# Substitutions in a minibinder against an Acidobacteriota TetR protein

The binder covered a patch of short helices and connecting loops near the N-terminus of its target, a TetR regulatory protein from Acidobacteriota. No experiments contributed to this work, so all structures and binding effects are computational predictions.

Target sequence: MAESACEAIDPRVKRTRDLLQQALGKLLESTEFEKISVQDITDEATVNRATFYAHYPDKFALFECMVASKFNQLLEDRGVTFNGTCASALHHIALGVCDYLAQMPGVECERQRQMEPHLESAVITVVRHMILDGVRQHPPPSGDSPEVIASIISWAIFGAAKEWVRTPDRVASEEIAATVVRLIGPILGT

Starting binder, 63 residues: MNPYDVFNEMFEAAENGEDPAAAFDKMSDKLDELEEEVEEEDLVEYFEISDLLLGEFYRYFLQ

The predicted pose of the binder on its target:
């Protein structure tokens, strides 16, 4: 099917997906992700189980879409956009990743092992697409592939934020974001 | 009886002409009944298996 699992054009599809995402978000406040069944989610959302599978292949796909939606909203609320050249925008993206990871329940705990690769995938995908769109509009003079640039930058930002969030007595997120941008900015010729 | 036996039973029923939506609902109900007999230490694995099997059934017959 051409429509992505995370994006919906039909208002009824969007409403149902929003209900499922809200249900999972609520359950995560009190229950470890690995212990949440599809039945738990559909009960919370007040939809039948078949409806879940009409929208998502599994709870991991639902989780990835929920994370992407919440992270995009965080960036949108902060007015973050990327035009391919602005170091300030990169800083705000890096800061947004740090802040989002810091507020995620159990991100510092290995008991959420099922959740971690899906959280990683969702956040990196949002960042990569944002960087890619900006780089395509203003390609660096090096001629390097926009796809490779976006991949390198998104992984670097996420990796630094992941390590930072797990560091005891960590520096302020503004400090690590500034460090990351200083180190990766040259990739864009800034 | 285990979740794979339930899956195979309902899969065969749907292939032999039972309404796939009805078979899905029966499978869901049977898996909920089996859950009551699962030891607490096994519930995480049970949910992983039952969710996977329901998803596979849905994709094959209902998607």
């Amino acid at each position: 099917m051409a429509e992505s699992a995370c994006e919906a054009i039909d208002p009824r599809v969007k409403r149902t997906r929003d209900l499922l995402q809200q249900a999972l978000g609520k359950l995560l406040e009190s229950t470890e992700f690995e212990k949440i069944s599809v039945q738990d989610i559909t009960d919370e959302a007040t939809v039948n189980r078949a409806t879940f599978y009409a929208h998502y292949p599994d709870k991991f796909a639902l989780f990835e879409c929920m994370v992407a939606s919440k992270f995009n909203q965080l960036l949108e609320d902060r007015g973050v956009t990327f035009n391919g050249t602005c170091a300030s925008a990169l800083h705000h993206i890096a800061l947004g990743v740090c802040d989002y990871l810091a507020q995620m329940p159990g991100v510092e705990c290995e008991r959420q092992r099922q959740m971690e690769p899906h959280l990683e995938s969702a956040v990196i995908t949002v960042v990569r697409h944002m960087i890619l769109d900006g780089v395509r509009q203003h390609p660096p003079p090096s001629g390097d592939s926009p796809e490779v640039i976006a991949s390198i930058i998104s992984w670097a930002i996420f990796g630094a934020a992941k390590e930072w969030v797990r560091t005891p007595d960590r520096v302020a997120s503004e400090e690590i974001a500034a460090t990351v941008v200083r180190l990766i900015g040259p990739i864009l010729g800034t | 009886m285990n979740p794979y036996d339930v899956f195979n039973e309902m899969f065969e029923a749907a292939e032999n002409g039972e309404d796939p939506a009805a078979a899905f609902d029966k499978m869901s109900d049977k898996l909920d009944e089996l859950e009551e007999e699962v030891e607490e230490e096994d519930l995480v694995e049970y949910f992983e298996i039952s969710d996977l099997l329901l998803g596979e059934f849905y994709r094959y017959f209902l998607q």

The patch included target Ser37, Val38, Arg49, Ala50, Tyr53 and Ala54, and was met by the binder's second and third helices. Each step made two substitutions in the parent, meaning the best design up to that point, and was compared with it. All substitutions were in the binder.

## Contacts along binder helices 2 and 3

In step 1, Phe47Gln with Tyr58Ile produced much looser predicted binding than the parent. Both sites lay on helix 3, where Phe47 had rested against target Ser37 and Tyr58 had covered target Ala50, Tyr53 and Ala54. Alanines leave a shallow surface that a broad ring can cover, and the shorter, branched isoleucine may have fitted it poorly. The variant had no reliable pose, however, and either substitution could have been responsible.

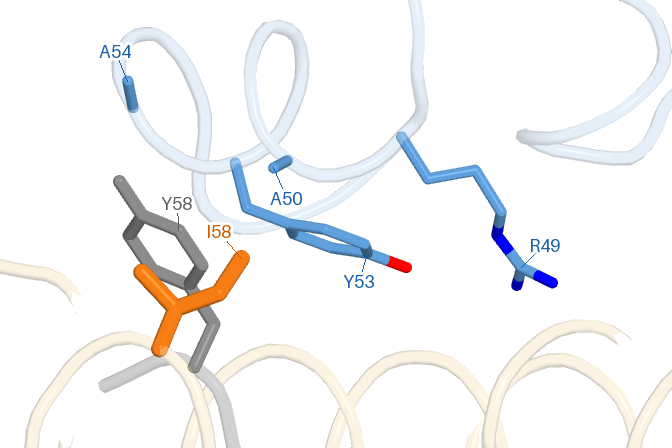
Tyr58Ile beside target Arg49, Ala50, Tyr53 and Ala54, with the old side chain gray, the new one orange and target residues blue. In every panel, a dashed line is a polar contact in that particular model; the description keeps to bonds found in a majority of the models.

Step 2 concerned Ser28Gln and Asp51Phe, which together were predicted to hurt binding severely. Ser28, on helix 2, had hydrogen-bonded to target Arg49. Asp51, on helix 3, had lain against target Val38 and hydrogen-bonded to its backbone, while its own backbone bonded to target Tyr53. Phenylalanine is bulkier and cannot replace a carboxylate as an acceptor, which plausibly contributed to the lack of a well-defined complex.

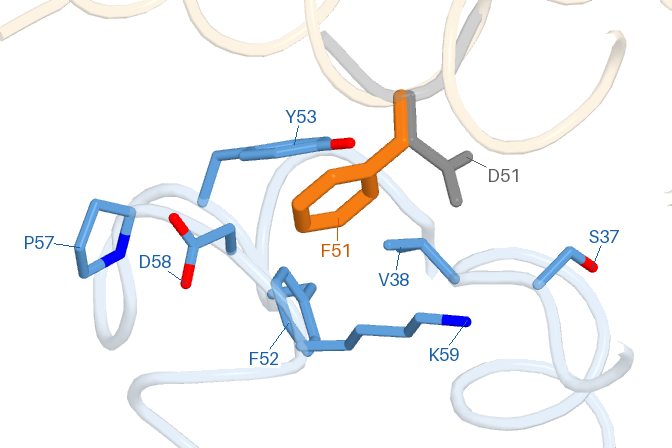
Asp51Phe overlaid on the parent's pose, near target Ser37, Val38, Phe52 and Tyr53.

For step 3, the model suggested that Asp32Gln with Tyr58Ile greatly hindered recognition of the target. Asp32, on helix 2, had formed a salt bridge with target Arg49, which neutral glutamine could not reproduce. The ring over target Ala50 and Ala54 was removed at the same time. No dependable binding geometry emerged, and the two losses could not be separated.

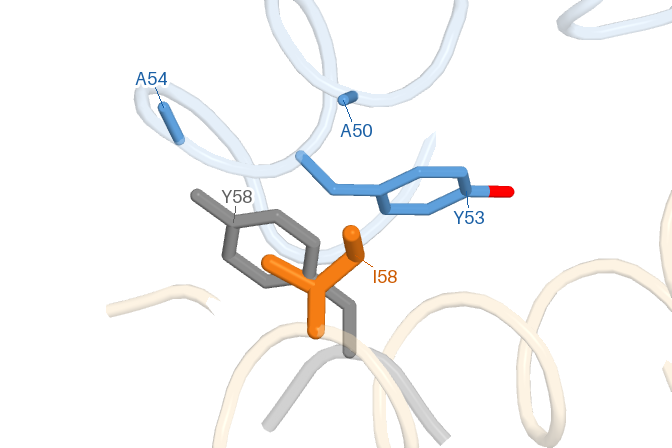
Tyr58Ile with target Ala50, Tyr53 and Ala54.

## The periphery of the interface

The outcome of step 4, Asn8Asp with Glu48Arg, was a predicted gain in binding. Position 8, on helix 1, made no persistent contact with the target before or after. Glu48, on helix 3, had hydrogen-bonded to target Gln114, whereas Arg48 found no steady partner, and the bond from binder Ser28 to target Arg49 also disappeared. The contacts therefore did not explain the gain, although they suggested that both hydrogen bonds were dispensable. This variant became the parent.

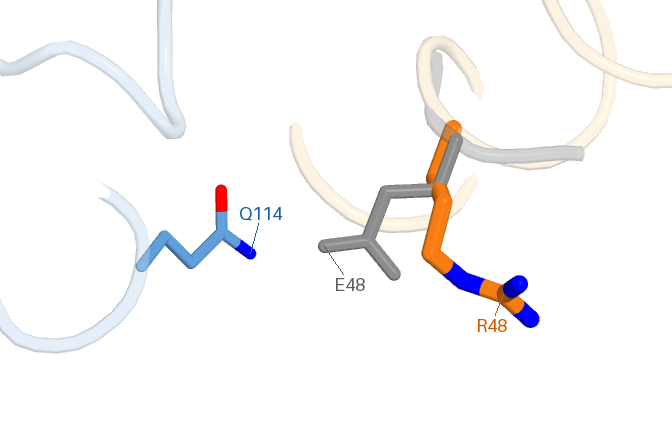
Glu48Arg and target Gln114.

## The surface around target Ala50

In step 5, Phe24Gln with Glu35Gln gave far weaker computed binding than the parent, and the binder could not be placed with confidence. Both sites were on helix 2. Phe24 had packed against target Arg49, Ala50 and Tyr53, while Glu35 had no lasting contact. The likelier cause was therefore the exchange of a nonpolar ring for a flexible amide, although it was not tested alone.

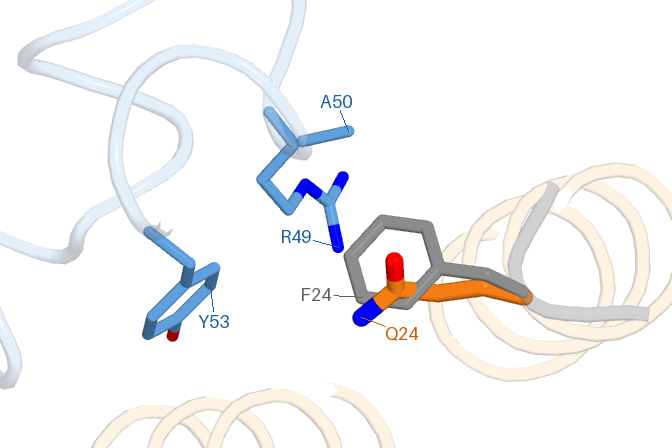
Phe24Gln superimposed on the parent's pose, with target Arg49, Ala50 and Tyr53.

Step 6 turned to Phe24Met and Phe47Thr, a pair predicted to impair binding greatly. Methionine kept position 24 hydrophobic but lacked the flat, rigid face that had met target Arg49, Ala50 and Tyr53. Threonine offered target Ser37 much less surface than phenylalanine had. Either could account for the poorly defined complex.

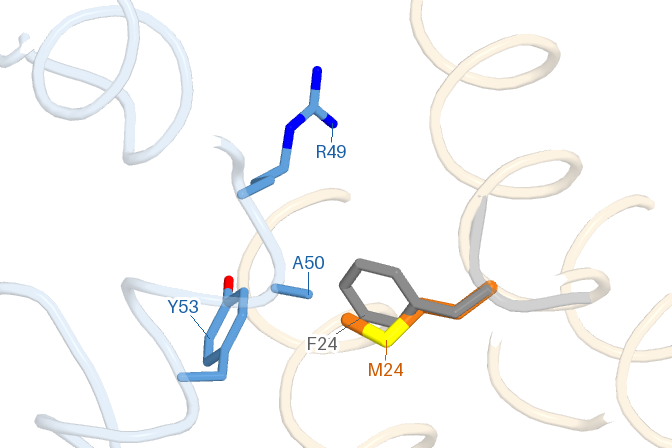
Phe24Met placed in the parent's pose, beside target Arg49, Ala50 and Tyr53.

Modelling of step 7 indicated that Phe24Leu with Asp51Phe strongly hindered recognition. Leucine shortened the side chain facing target Ala50 and Tyr53, and phenylalanine again removed the acceptor for the backbone of target Val38. With separate parts of the interface altered together and no trustworthy pose, neither could be singled out.

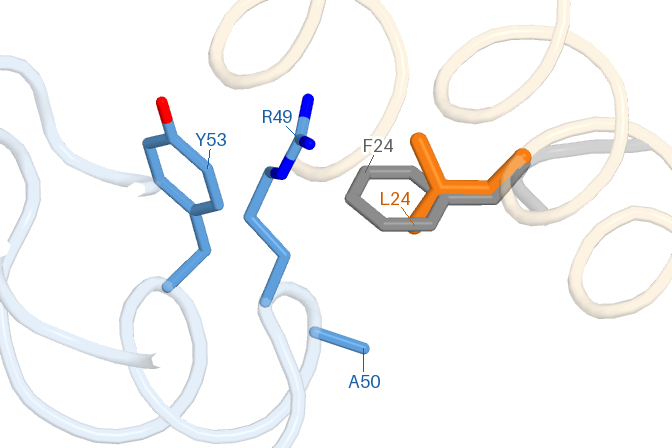
Phe24Leu overlaid on the parent's pose, facing target Arg49, Ala50 and Tyr53.

The result of step 8, Phe24Tyr with Tyr58Glu, was a large predicted loss of binding. Both original rings had touched target Ala50 and Tyr53. Tyr24 preserved a ring but added a hydroxyl, while Glu58 brought a charge to a largely nonpolar surface. The glutamate was the more drastic change, but no convincing complex was obtained, and tolerance for tyrosine at position 24 remained unknown.

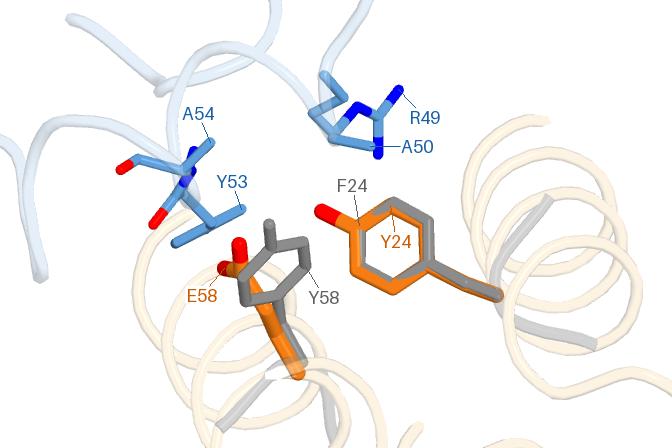
Tyr58Glu and Phe24Tyr laid onto the parent's pose, with target Arg49, Ala50, Tyr53 and Ala54.

## From target Ser37 to Pro57

In step 9, Phe47Asp with Leu54Phe produced predicted binding about equal to that of the parent, which was retained. Asp47 lay against target Ser37 as Phe47 had, and Phe54, on helix 3, kept leucine's contacts with target Arg49 and Tyr53. Unless opposing effects cancelled, position 47 did not require a ring and position 54 had room for one.

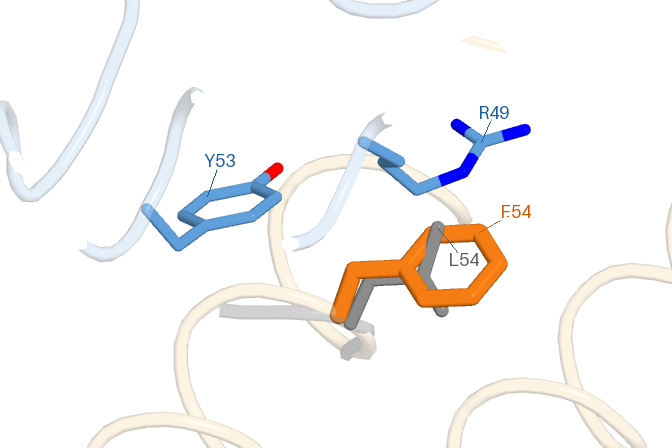
Leu54Phe against target Arg49 and Tyr53.

Step 10 introduced Glu35Met and Phe47Leu, which were expected to hurt binding badly, with no reliable pose remaining. Glu35 had lacked a steady partner, and Phe47 had touched only target Ser37. Both replacements were nonpolar and may have suited this polar edge poorly. Since phenylalanine and aspartate had both been accommodated at position 47, the contacts offered no clear explanation.

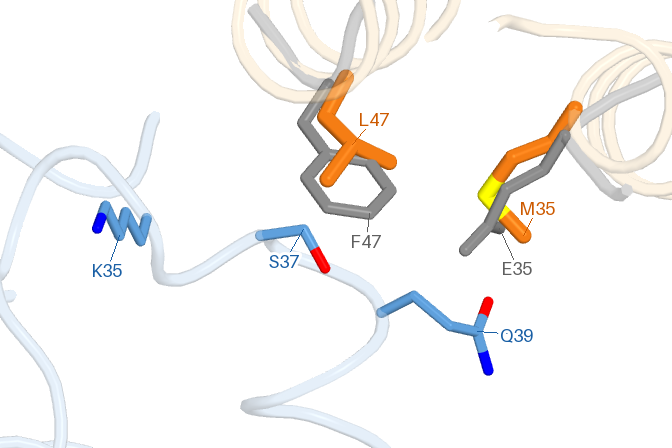
Phe47Leu and Glu35Met near target Lys35, Ser37 and Gln39.

For step 11, the model suggested that Tyr58Ile with Arg59Ile sharply reduced recognition and left the binder's position uncertain. The pair removed the ring over target Ala50, Tyr53 and Ala54, along with the arginine that had hydrogen-bonded to the backbone of target Pro57. Tyr58Ile had now accompanied large losses with three different partners, which implicated it without isolating it.

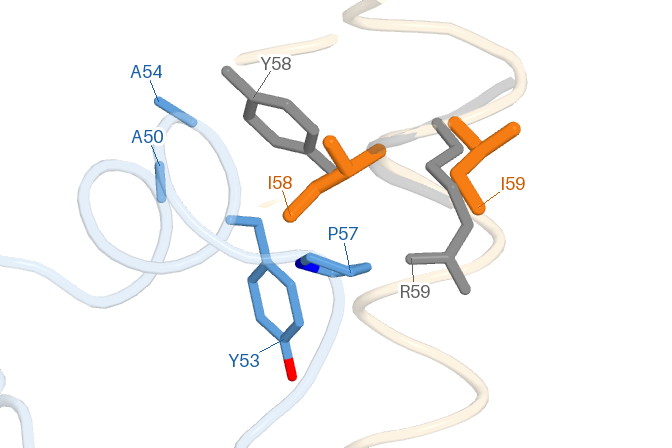
Tyr58Ile and Arg59Ile superimposed on the parent's pose, with target Ala50, Tyr53, Ala54 and Pro57.

The outcome of step 12, Leu54Ile with Tyr58Lys, was a steep fall in computed binding. Isoleucine branches closer to the backbone than leucine and may have packed less well on target Arg49 and Tyr53. Lysine replaced the ring at position 58 with a flexible, charged chain. No settled pose was available to distinguish these possibilities.

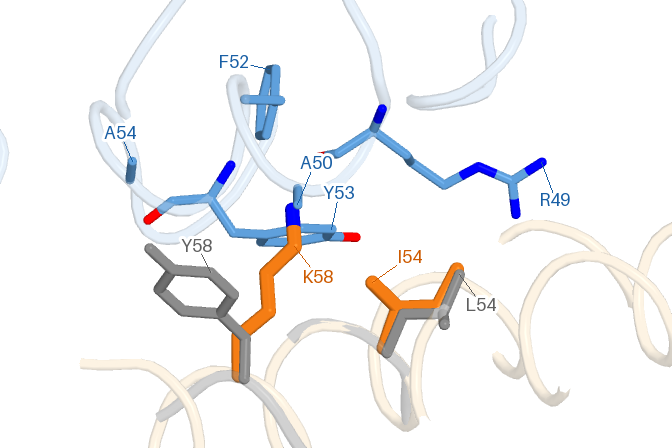
Tyr58Lys and Leu54Ile placed in the parent's pose, near target Arg49, Ala50, Tyr53 and Ala54.

In step 13, Glu35Arg with Phe47Arg produced tighter predicted binding than the parent. Arg35 reached target Gln39 with a hydrogen bond, where glutamate had made no steady contact. Arg47 kept the packing on target Ser37, added a hydrogen bond to it and formed a salt bridge with target Asp40. Elsewhere, binder Asp51 gained contact with target Ser37, and binder Val44 lost contact with target Glu34. Long, polar side chains appeared to suit this edge, though the credit could not be divided. Both were carried into the new parent.

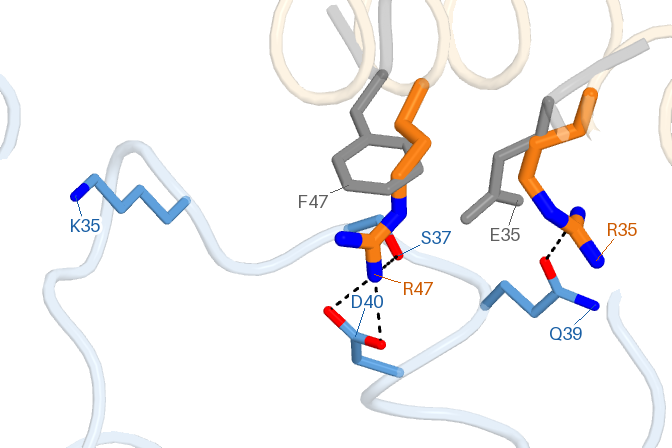
Phe47Arg and Glu35Arg with target Lys35, Ser37, Gln39 and Asp40.

## Around target Arg49, Gln39 and Pro57

Step 14 concerned Phe24Leu and Asp32Ser, which were predicted to weaken binding greatly. Both original residues had engaged target Arg49, Phe24 by packing and Asp32 through a salt bridge. The smaller replacements probably eroded both kinds of contact, and no credible pose was found despite the arginines added in step 13.

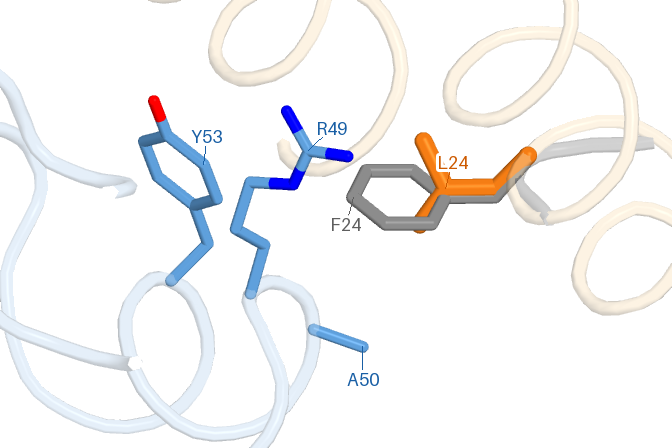
Phe24Leu overlaid on the parent's pose, with target Arg49, Ala50 and Tyr53.

For step 15, the model suggested that Arg35Glu with Arg59Gln enhanced recognition of the target. Restoring glutamate at position 35 reduced the hydrogen bond with target Gln39 to a marginal contact. Gln59 gave up the bond to the backbone of target Pro57 and only grazed that residue and target Tyr53. These thinner contacts did not account for the improvement, but they indicated that neither bond was essential. Both substitutions were kept.

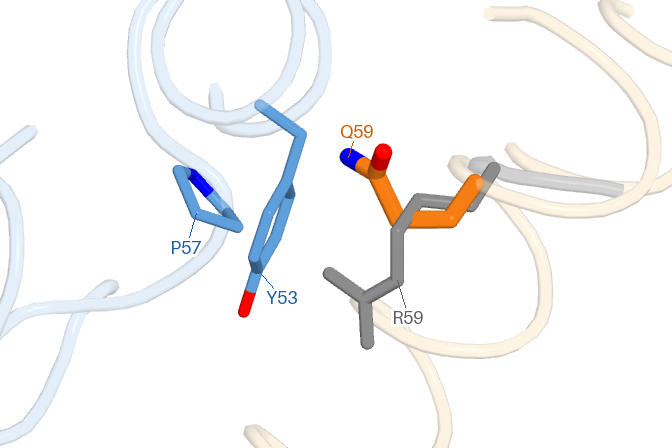
Arg59Gln beside target Tyr53 and Pro57.

## The resulting interface

The step 15 variant was the best design overall, with a confidently modelled interface and far better predicted binding than the starting binder. It differed from the start by Asn8Asp, Phe47Arg, Glu48Arg and Arg59Gln.

Final binder: MNPYDVFDEMFEAAENGEDPAAAFDKMSDKLDELEEEVEEEDLVEYRRISDLLLGEFYQYFLQ

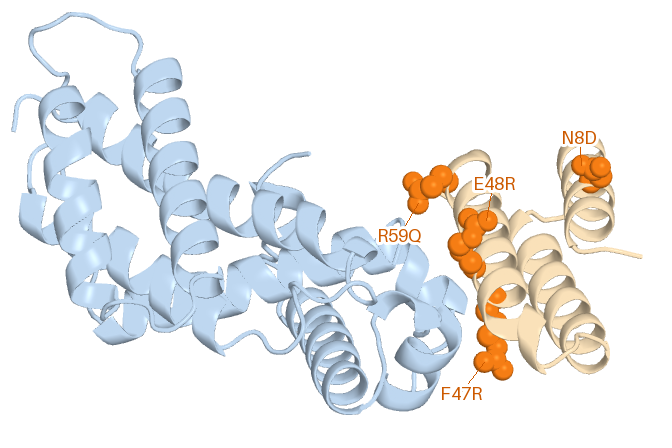
The final complex, with the target pale blue, the binder pale orange and side chains that differ from the start shown as orange spheres.

The predictions favored keeping phenylalanine at binder position 24 and tyrosine at 58, over the target surface formed by Arg49, Ala50, Tyr53 and Ala54. Between them, position 54 suited a hydrophobic side chain, either leucine or apparently phenylalanine. They also favored aspartate at 32, paired with target Arg49, and at 51, bonded to the backbone of target Val38. Every variant that altered position 24, 32, 51 or 58 fared far worse, so changes there seemed best avoided, although each was tested only alongside a second substitution.

The edges allowed more variation. Binder Val44 stayed against target Lys35, and arginine at 47 was part of the favored design, though only its packing on target Ser37 persisted in the final model. Binder positions 28, 35, 48 and 59 did not need hydrogen bonds to the target. Overall, the predictions favored conserved aromatic packing and two acidic anchors, with polar side chains around the rim.